Engineer: The target is a lipocalin-like domain-containing protein from Cyclobacteriaceae.

Target sequence: MELLEGQFPLGVWTDLRYEQEALVLNRSEELKKNTMGYVFKANGTLIVRDLAGWCGTPPIITDDYSGKWRLQGNILKIERQYWGGSFIQQWEILEAGSQQATIKLIESESRN

Starting minibinder sequence: SGGSESEYEDEEVRLRLRDKNGKIRELPFRMKKRKGHKFTEQLKNAILFKAMQMVQEAVNKYGLENPSEAQRQLEEFLNQ

Computed backbone of the complex, before any changes:
């Protein structure tokens, strides 16, 4: 399937927020310092800015982790690293606009 | 032990979730919180982002009926 420029998930998405069992993402021009976010690249790779560890103390410290993504129907499949290993995940796309999207995590498996 | 002169105290929320067989599973999440301060919106979102991914794995592994209750419990804790 061919994705057009500006179509979810391509580009940078940040200001992540959970609402009603779903993750809301907002398009941005760039990732924000110490803030969760995704960069989905057209070649099927991604960068995820995520917590550097299980630290519940301010300031929030993040690192950038690599991954891969693909679409299969309305399911966004992500395989990506985090500080403790890797995740293999499936997100159901509930709503996808050019500036805001809503996705629901339906499967997640961690590997060390 | 958060009784020292430390600026931070340990916090733990235990999410209590029922599996499809009726058994209660507890998922503990520990974090540090600055004494006398509420969680910032930025920190709440980061905690939710990480915790819900681990909750979803537990849902898949133990057959929990849905993760919405985990999110509700976690949000209640984070908003106090």
């Amino acid at each position: 399937m061919e994705l057009l420029e500006g179509q979810f998930p391509l580009g940078v998405w940040t200001d992540l927020r959970y609402e009603q069992e779903a993750l809301v993402l907002n398009r941005s021009e760039e990732l924000k310092k110490n803030t969760m976010g995704y960069v989905f690249k057209a070649n099927g790779t991604l960068i995820v800015r995520d917590l550097a560890g299980w630290c519940g103390t301010p300031p929030i410290i993040t690192d950038d982790y690599s991954g891969k993504w693909r679409l299969q129907g309305n399911i966004l499949k992500i395989e990506r690293q985090y500080w403790g290993g890797s995740f293999i995940q499936q997100w159901e796309i509930l709503e996808a606009g050019s500036q805001q999207a809503t996705i629901k995590l339906i499967e997640s498996e961690s590997r060390n | 032990s958060g009784g020292s002169e430390s600026e931070y105290e340990d916090e733990e929320v235990r999410l209590r979730l029922r599996d499809k067989n009726g058994k209660i599973r507890e998922l503990p999440f520990r974090m540090k919180k600055r004494k006398g301060h509420k969680f910032t919106e930025q920190l709440k979102n980061a905690i939710l982002f990480k915790a819900m991914q681990m909750v979803q794995e537990a849902v898949n592994k133990y057959g929990l009926e849905n993760p919405s209750e985990a999110q509700r419990q976690l949000e209640e804790f984070l908003n106090q």

Analyst: All structures and binding outcomes here are computed predictions, with no measurements behind them.

Engineer: On the binder's first helix, K50 forms a salt bridge with target D50 and touches L51 and W54. Binder E57 lies along target S108 to S110, hydrogen bonding to S110. Does a design with K50Y and E57L retain, exceed or fall short of the starting binding?

Analyst: It is predicted to fall short, so the starting design remains our reference, the best so far. No reliable bound structure emerges. Losing the salt bridge or the hydrogen bonds could explain the drop, but the two replacements cannot be judged separately.

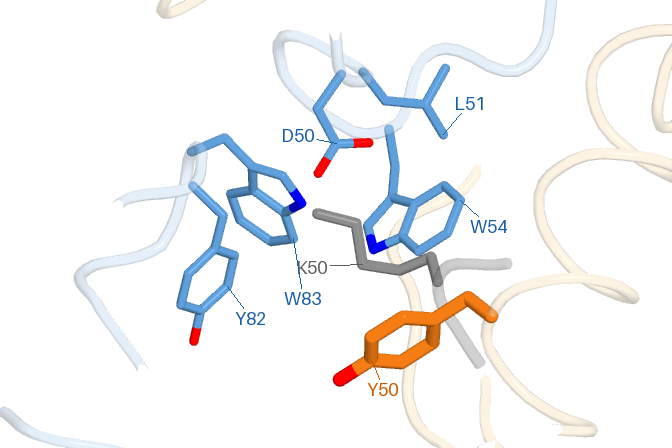
K50Y, with the old side chain gray, the new one orange and target residues, including D50, L51 and W54, blue. Here and below, any dashes link polar atoms that lie close in one sampled model; the text counts only contacts that most of the models share.

Engineer: Binder Q42 hydrogen bonds to the target's N34 backbone and touches I60. Binder Q56 rests along target L105 to S108 and bonds to the I106 backbone. I'm worried Q42W with Q56Y might wreck binding. Should I be?

Analyst: Yes, binding is predicted to worsen. The binder's placement becomes uncertain. Both glutamines reach the target's backbone, and bulky aromatic rings may be unable to reproduce those bonds.

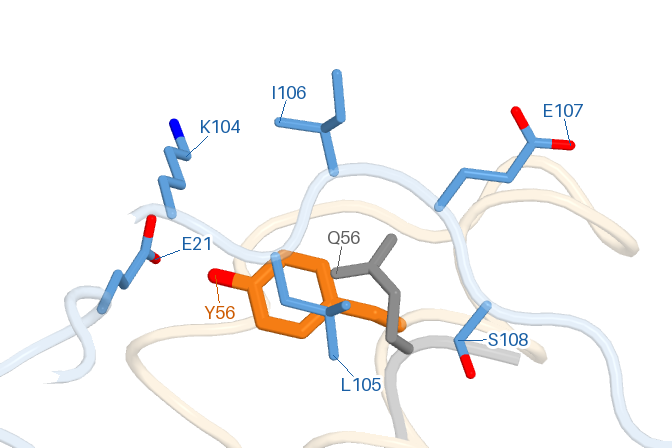
Q56Y beside target L105, I106, E107 and S108.

Engineer: Binder M52 touches target Y18. Binder Q53 hydrogen bonds to target R80 and Q89 and sits against F87 and L105. If M52L and Q53N were made, would binding suffer?

Analyst: Yes, it is expected to suffer, and no dependable complex is modelled. Asparagine is one carbon shorter than glutamine and may not reach the same partners, though leucine's branching could also fit poorly.

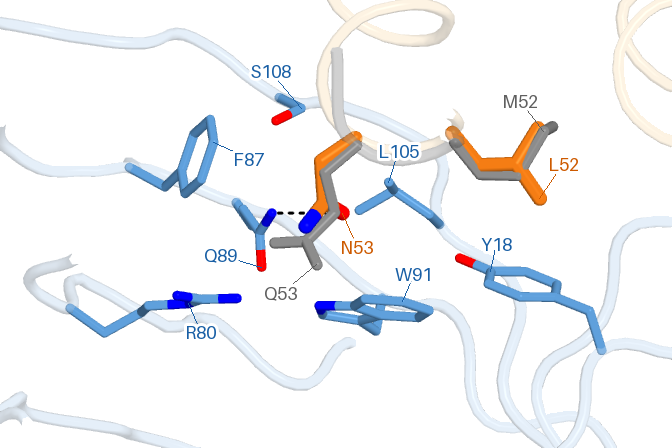
Q53N and M52L with target Y18, R80, F87 and Q89.

Engineer: Y8, on the binder's first strand, touches target P58, while binder A51 has no consistent contact. What is the impact of Y8H with A51M?

Analyst: Predicted binding strength is essentially unaffected, and neither replacement is kept. The histidine loses the proline contact and the methionine only grazes target W54, suggesting that the proline contact contributes little.

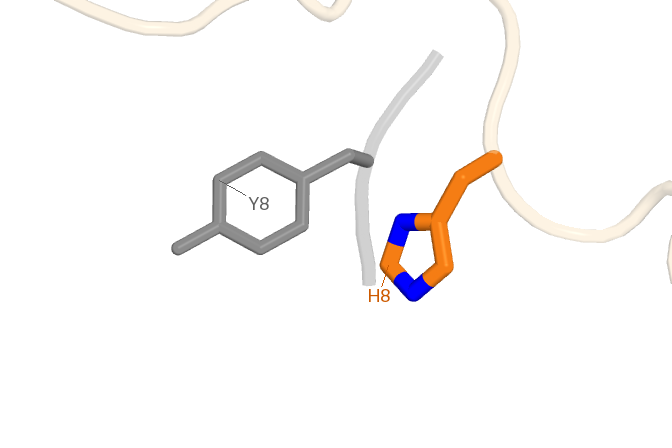
Y8H, with the old binder overlaid on the new pose and no target residue close enough to draw.

Engineer: Binder L48 leans on target Y18. Binder N60 touches target E107 and hydrogen bonds to the S108 backbone. How does L48F with N60D compare with the reference?

Analyst: It falls far short in the prediction, with no trustworthy placement. Aspartate would lose the amide's hydrogen bond donor and bring negative charge beside target E107. Crowding by the phenylalanine is also possible.

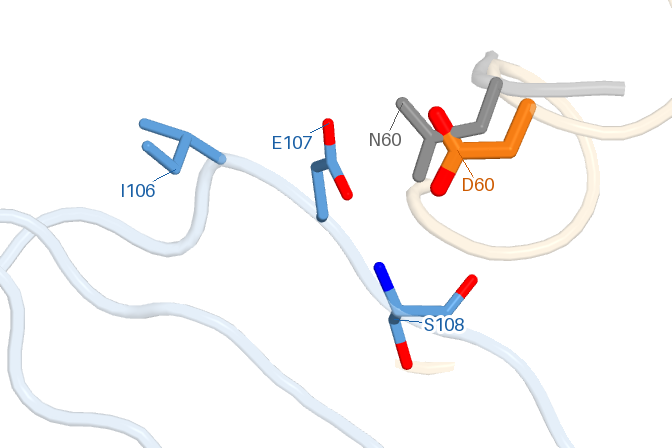
N60D overlaid on the earlier pose, near target I106, E107 and S108.

Engineer: K32, on the binder's second strand, grazes target G56, and binder Q56 bonds to the target's I106 backbone. Should I worry about K32F with Q56L?

Analyst: No, predicted binding stays about level, and the reference stands. Binder L56 still touches target L105 to E107 but loses the hydrogen bond, and binder Q42 and N60 lose theirs too. Meanwhile, binder F32 forms backbone bonds with target W54 and G56, and binder K33 and R34 engage target T57. Gains on that loop may offset the losses.

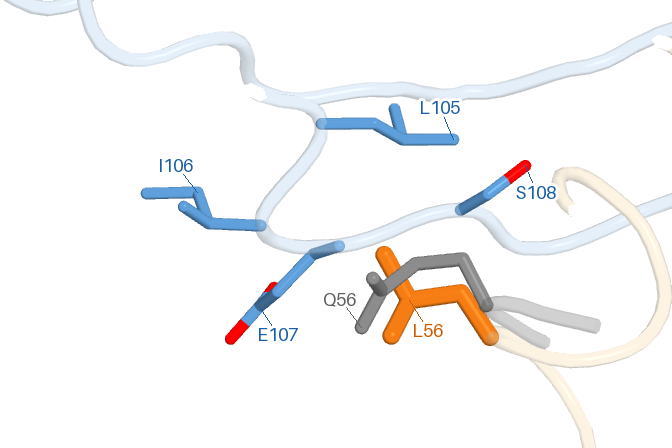
Q56L against target L105 through S108.

Engineer: Binder F29 rests on target W54, and binder A46 on target M36 and L51. Would binding suffer with F29L and A46G?

Analyst: No, it is expected to hold steady, and neither is adopted. The leucine makes no lasting contact and the glycine only skims the alanine's partners, while binder Q53 picks up target W91. The weakened contacts seem dispensable.

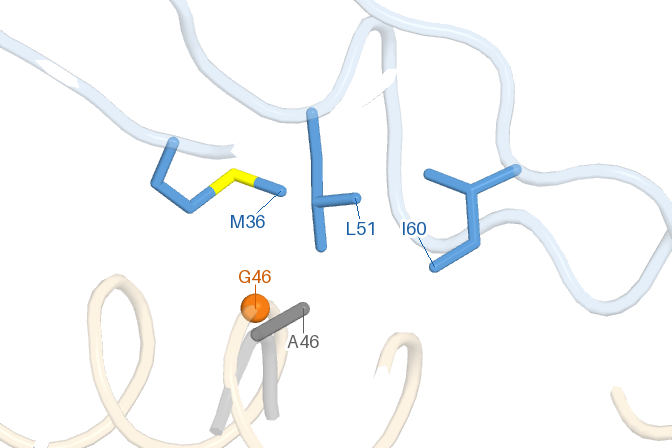
A46G near target M36, L51 and I60.

Engineer: Binder R30 brushes target W54, and binder L43 sits against target loop residues G56 and I60. Identify the impact of R30K with L43Q.

Analyst: Predicted binding strength increases, and this design becomes the reference, carrying both replacements forward. Binder K30 still brushes target W54, binder Q43 keeps only target I60, and binder F49 gains target Y18. A polar side chain may suit the loop's edge, but these small shifts do not clearly explain the gain.

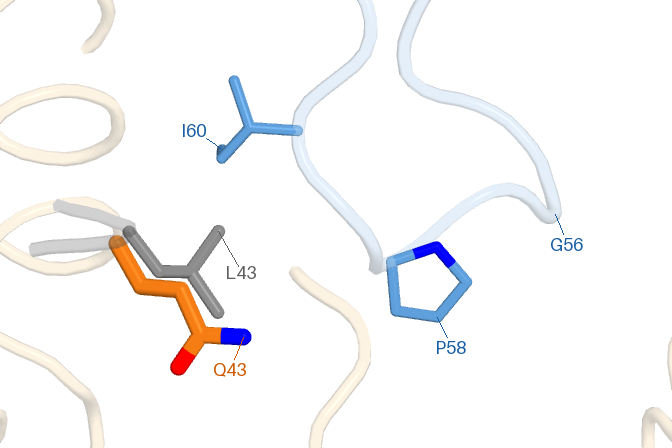
L43Q beside target G56, P58 and I60.

Engineer: Binder N60 now bonds to the backbone of target I106 and S108. Q71, on the binder's second helix, touches target Q20 and bonds to the E21 backbone. Does N60L with Q71I match, beat or trail the reference?

Analyst: It is predicted to trail by a wide margin, and its bound arrangement is unresolved. Neither hydrocarbon side chain can hydrogen bond, so both helices may lose an attachment to the target's backbone.

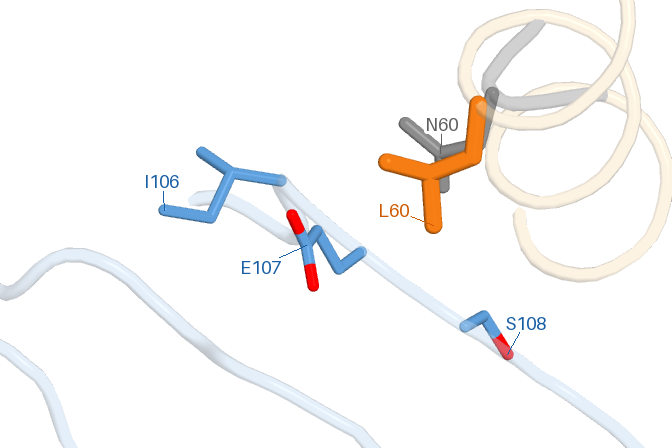
N60L overlaid on the earlier pose, beside target I106, E107 and S108.

Engineer: Binder Q53 touches target F87 and L105 and bonds to Q89, while binder Q71 holds the target's E21 backbone. I'm worried about Q53K with Q71N. Should I be?

Analyst: Yes, binding is predicted to worsen sharply, with no credible complex to inspect. Lysine would bring positive charge near target R80, and the shorter asparagine might miss its backbone partner.

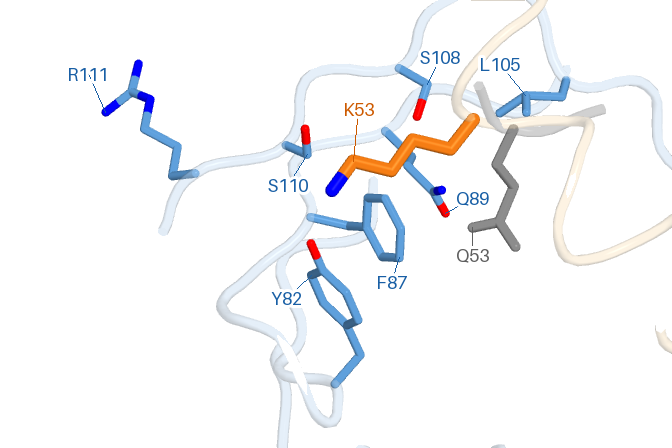
Q53K overlaid on the earlier pose, among target F87, Q89 and L105.

Engineer: Binder A46 sits against target M36 and L51, and binder E57 hydrogen bonds to target S110. If A46Y and E57Y were made, would binding suffer?

Analyst: Yes, severely, according to the prediction, which cannot place the binder reliably. Tyrosine may be too large for a space that accepts alanine or glycine, and replacing the glutamate probably sacrifices its hydrogen bonds.

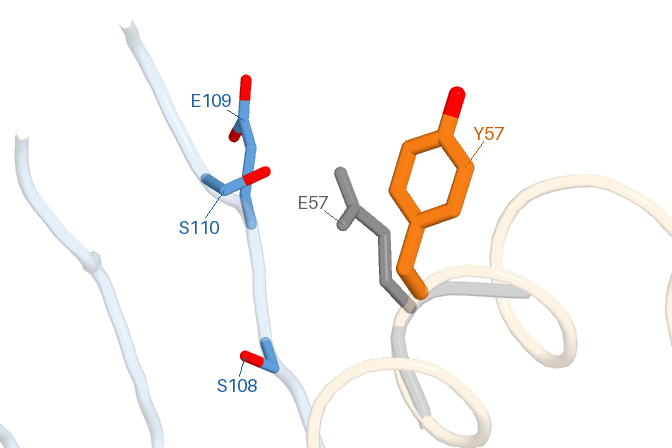
E57Y overlaid on the earlier pose, along target S108, E109 and S110.

Engineer: Binder Y8 touches target P58, and binder Q71 contacts target Q20 and E21. What do Y8W and Q71H do to binding strength?

Analyst: Computed binding is about the same, so the reference is unchanged. The tryptophan only grazes target P58, and the histidine keeps target Q20 without the E21 backbone bond. Binder K50 gains target L51. That backbone bond appears not to be essential.

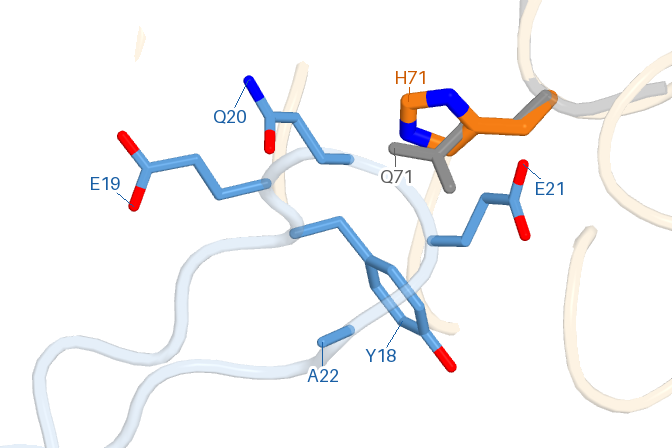
Q71H beside target Y18 through A22.

Engineer: Binder F49 nestles among target L16, Y18, L23, M36 and Y38, and binder Y8 meets target P58. Does Y8D with F49E retain, exceed or fall short of the reference's binding?

Analyst: It is predicted to fall far short, without a well-defined complex. Burying a carboxylate in that hydrophobic patch is the likelier cause, since binder position 8 tolerates other replacements, although aspartate there could contribute.

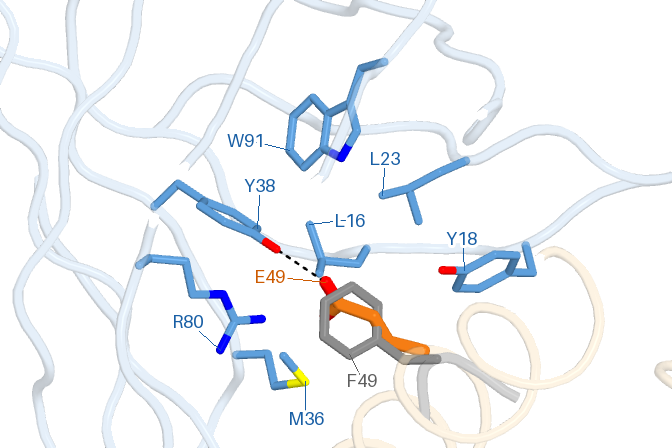
F49E among target L16, Y18, L23, M36 and Y38.

Engineer: Binder Q53 contacts target F87, L105 and Q89, and binder Q71 contacts target Q20 and E21. Could Q53E with Q71F wreck binding?

Analyst: No, it is predicted to enhance binding greatly, and both replacements enter the reference. Binder E53 keeps the glutamine's contacts and adds a salt bridge with target R80. Binder F71 lies against target Y18 and E21, and binder N45 gains a bond to the target's Y18 backbone.

Glutamate offers glutamine's reach with a charge that complements arginine, while phenylalanine offers a broad nonpolar face to the tyrosine. Both plausibly help, but their shares are unknown.

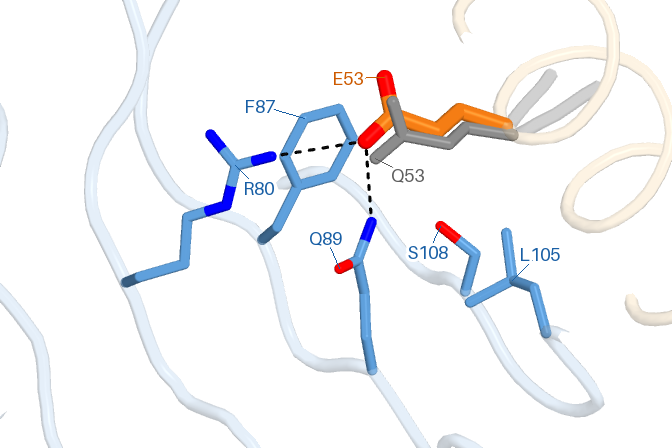
Q53E with target R80, F87, Q89 and L105.

Engineer: Besides that new bond, binder N45 touches target R17. P67, in a binder loop, grazes target E21. Would N45Q with P67K hurt binding?

Analyst: No, modelled binding holds steady, and neither is carried forward. Glutamine preserves both contacts, probably because it keeps the amide. The lysine only brushes target E21, K104 and L105.

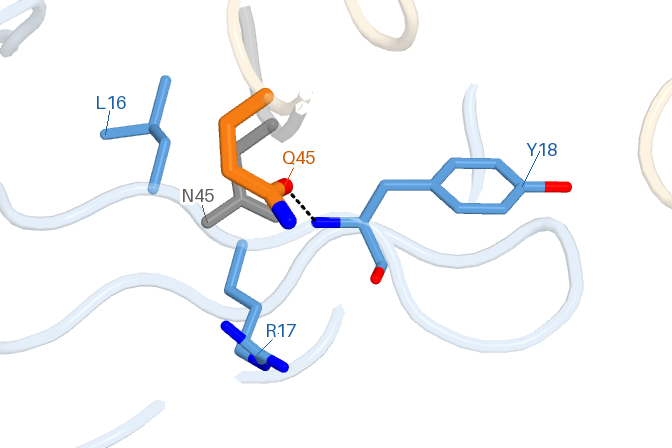
N45Q beside target L16, R17 and Y18.

Engineer: Binder F29 touches target W54, and binder E57 bonds to both the side chain and backbone of target S110. Identify the impact of F29W with E57L.

Analyst: Predicted binding strength decreases steeply. Binder W29 has no stable contact. Binder L57 touches target F87 and S108 to S110 but makes no hydrogen bonds, and binder E53 now lies near the like-charged target D50. Nonpolar contact seems a poor substitute for those bonds, though either replacement could be responsible.

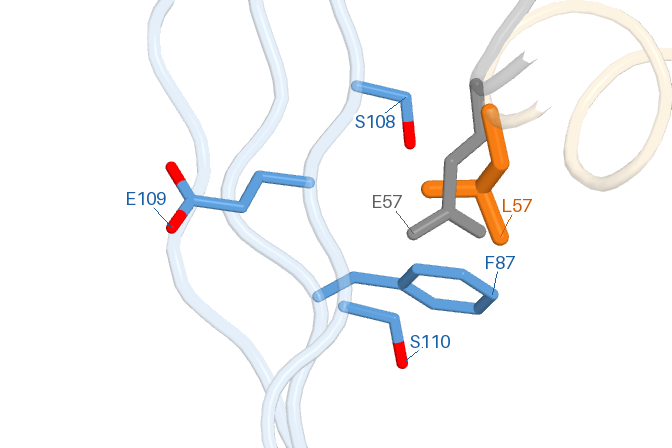
E57L against target F87, S108, E109 and S110.

Engineer: Binder F71 and E75 both rest on target Y18, and the phenylalanine also meets target E21. Where does F71R with E75L stand against the reference?

Analyst: Far below it in predicted binding. The arginine still touches target Y18 and bonds to the Q20 backbone, but the leucine loses contact, and binder N45 loses its backbone bond. The fit around target Y18 probably deteriorates despite the added hydrogen bond.

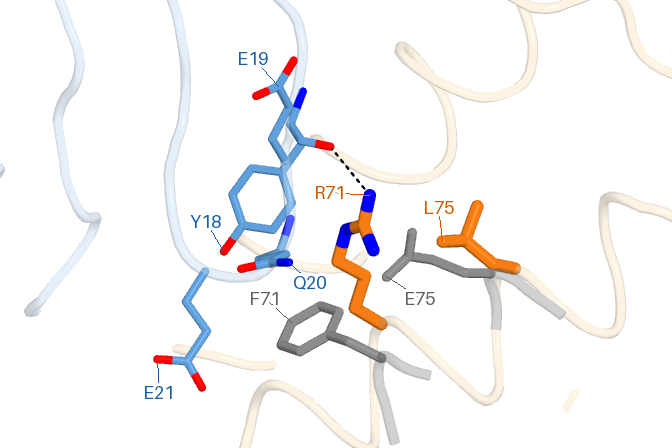
F71R and E75L near target Y18 through E21.

Engineer: Binder M52 touches target Y18 and A22, and binder E53 engages target R80, Q89, F87 and L105. Should M52Q with E53G worry me?

Analyst: Yes, binding is predicted to become much weaker, and the binder's position is uncertain. Glycine removes the salt bridge and may destabilize the helix, while glutamine makes a hydrophobic contact more polar.

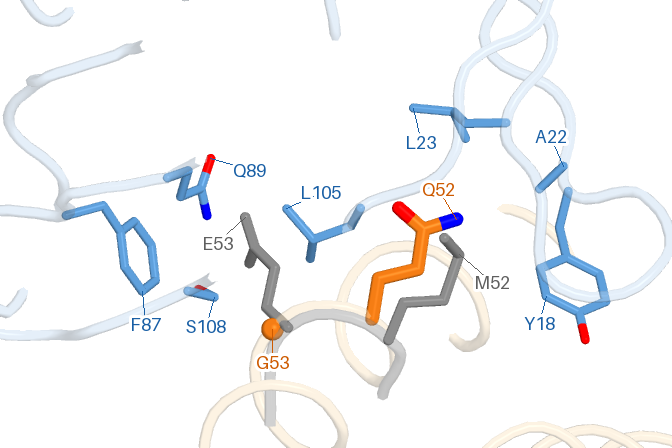
M52Q and E53G overlaid on the earlier pose, with target Y18, A22, F87 and Q89.

Engineer: Binder N45 bonds to the target's Y18 backbone, and binder N60 to target E107 and the S108 backbone. If N45I and N60K were made, would binding suffer?

Analyst: Yes, a large loss is predicted, with no convincing bound structure. Isoleucine's side chain cannot hydrogen bond. Lysine might be attracted to target E107, yet may be too long to reproduce asparagine's geometry.

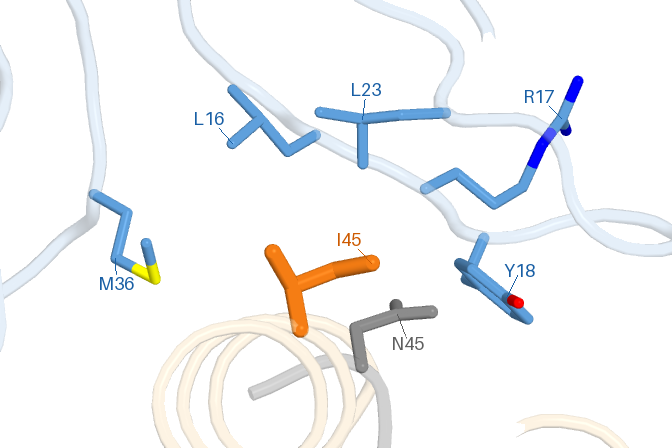
N45I near target L16, R17 and Y18.

Engineer: Which design is best overall?

Analyst: The one carrying R30K, L43Q, Q53E and Q71F. It has a confidently modelled interface and is predicted to bind far better than the start.

Final sequence: SGGSESEYEDEEVRLRLRDKNGKIRELPFKMKKRKGHKFTEQQKNAILFKAMEMVQEAVNKYGLENPSEAFRQLEEFLNQ

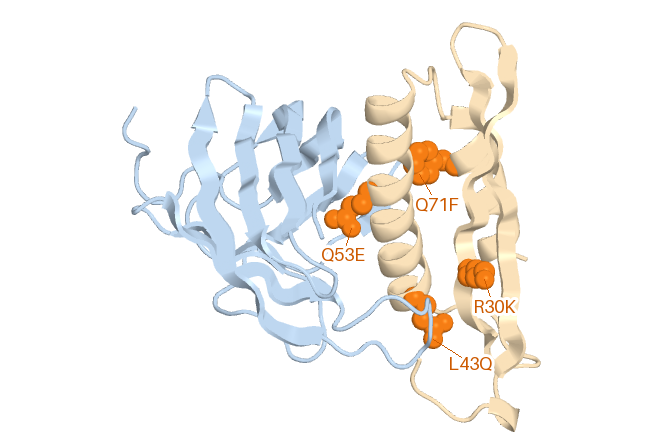
The final complex, with the target pale blue, the binder pale orange and side chains that differ from the start as orange spheres.

Engineer: What does this target want from a binder?

Analyst: The replacements come in pairs, so individual preferences are inferences. The predictions favor a first helix that combines hydrophobic contact with well-placed polar groups. Binder L48, F49 and M52 cover the target patch around Y18, L23 and M36, joined by an aromatic F71 from the second helix.

They favor glutamate at binder position 53 for target R80 and Q89, lysine at 50 for target D50, and glutamate at 57 for target S110. Amides suit the target's exposed backbone, with asparagine at binder position 60 and either asparagine or glutamine at 45.

Binder positions 8, 32 and 67 appear more forgiving. The predictions disfavor designs that put a negative charge at 49, shorten 53 or make it positive, crowd 46, trade the hydrogen bonds at 57 for nonpolar bulk, or replace N60.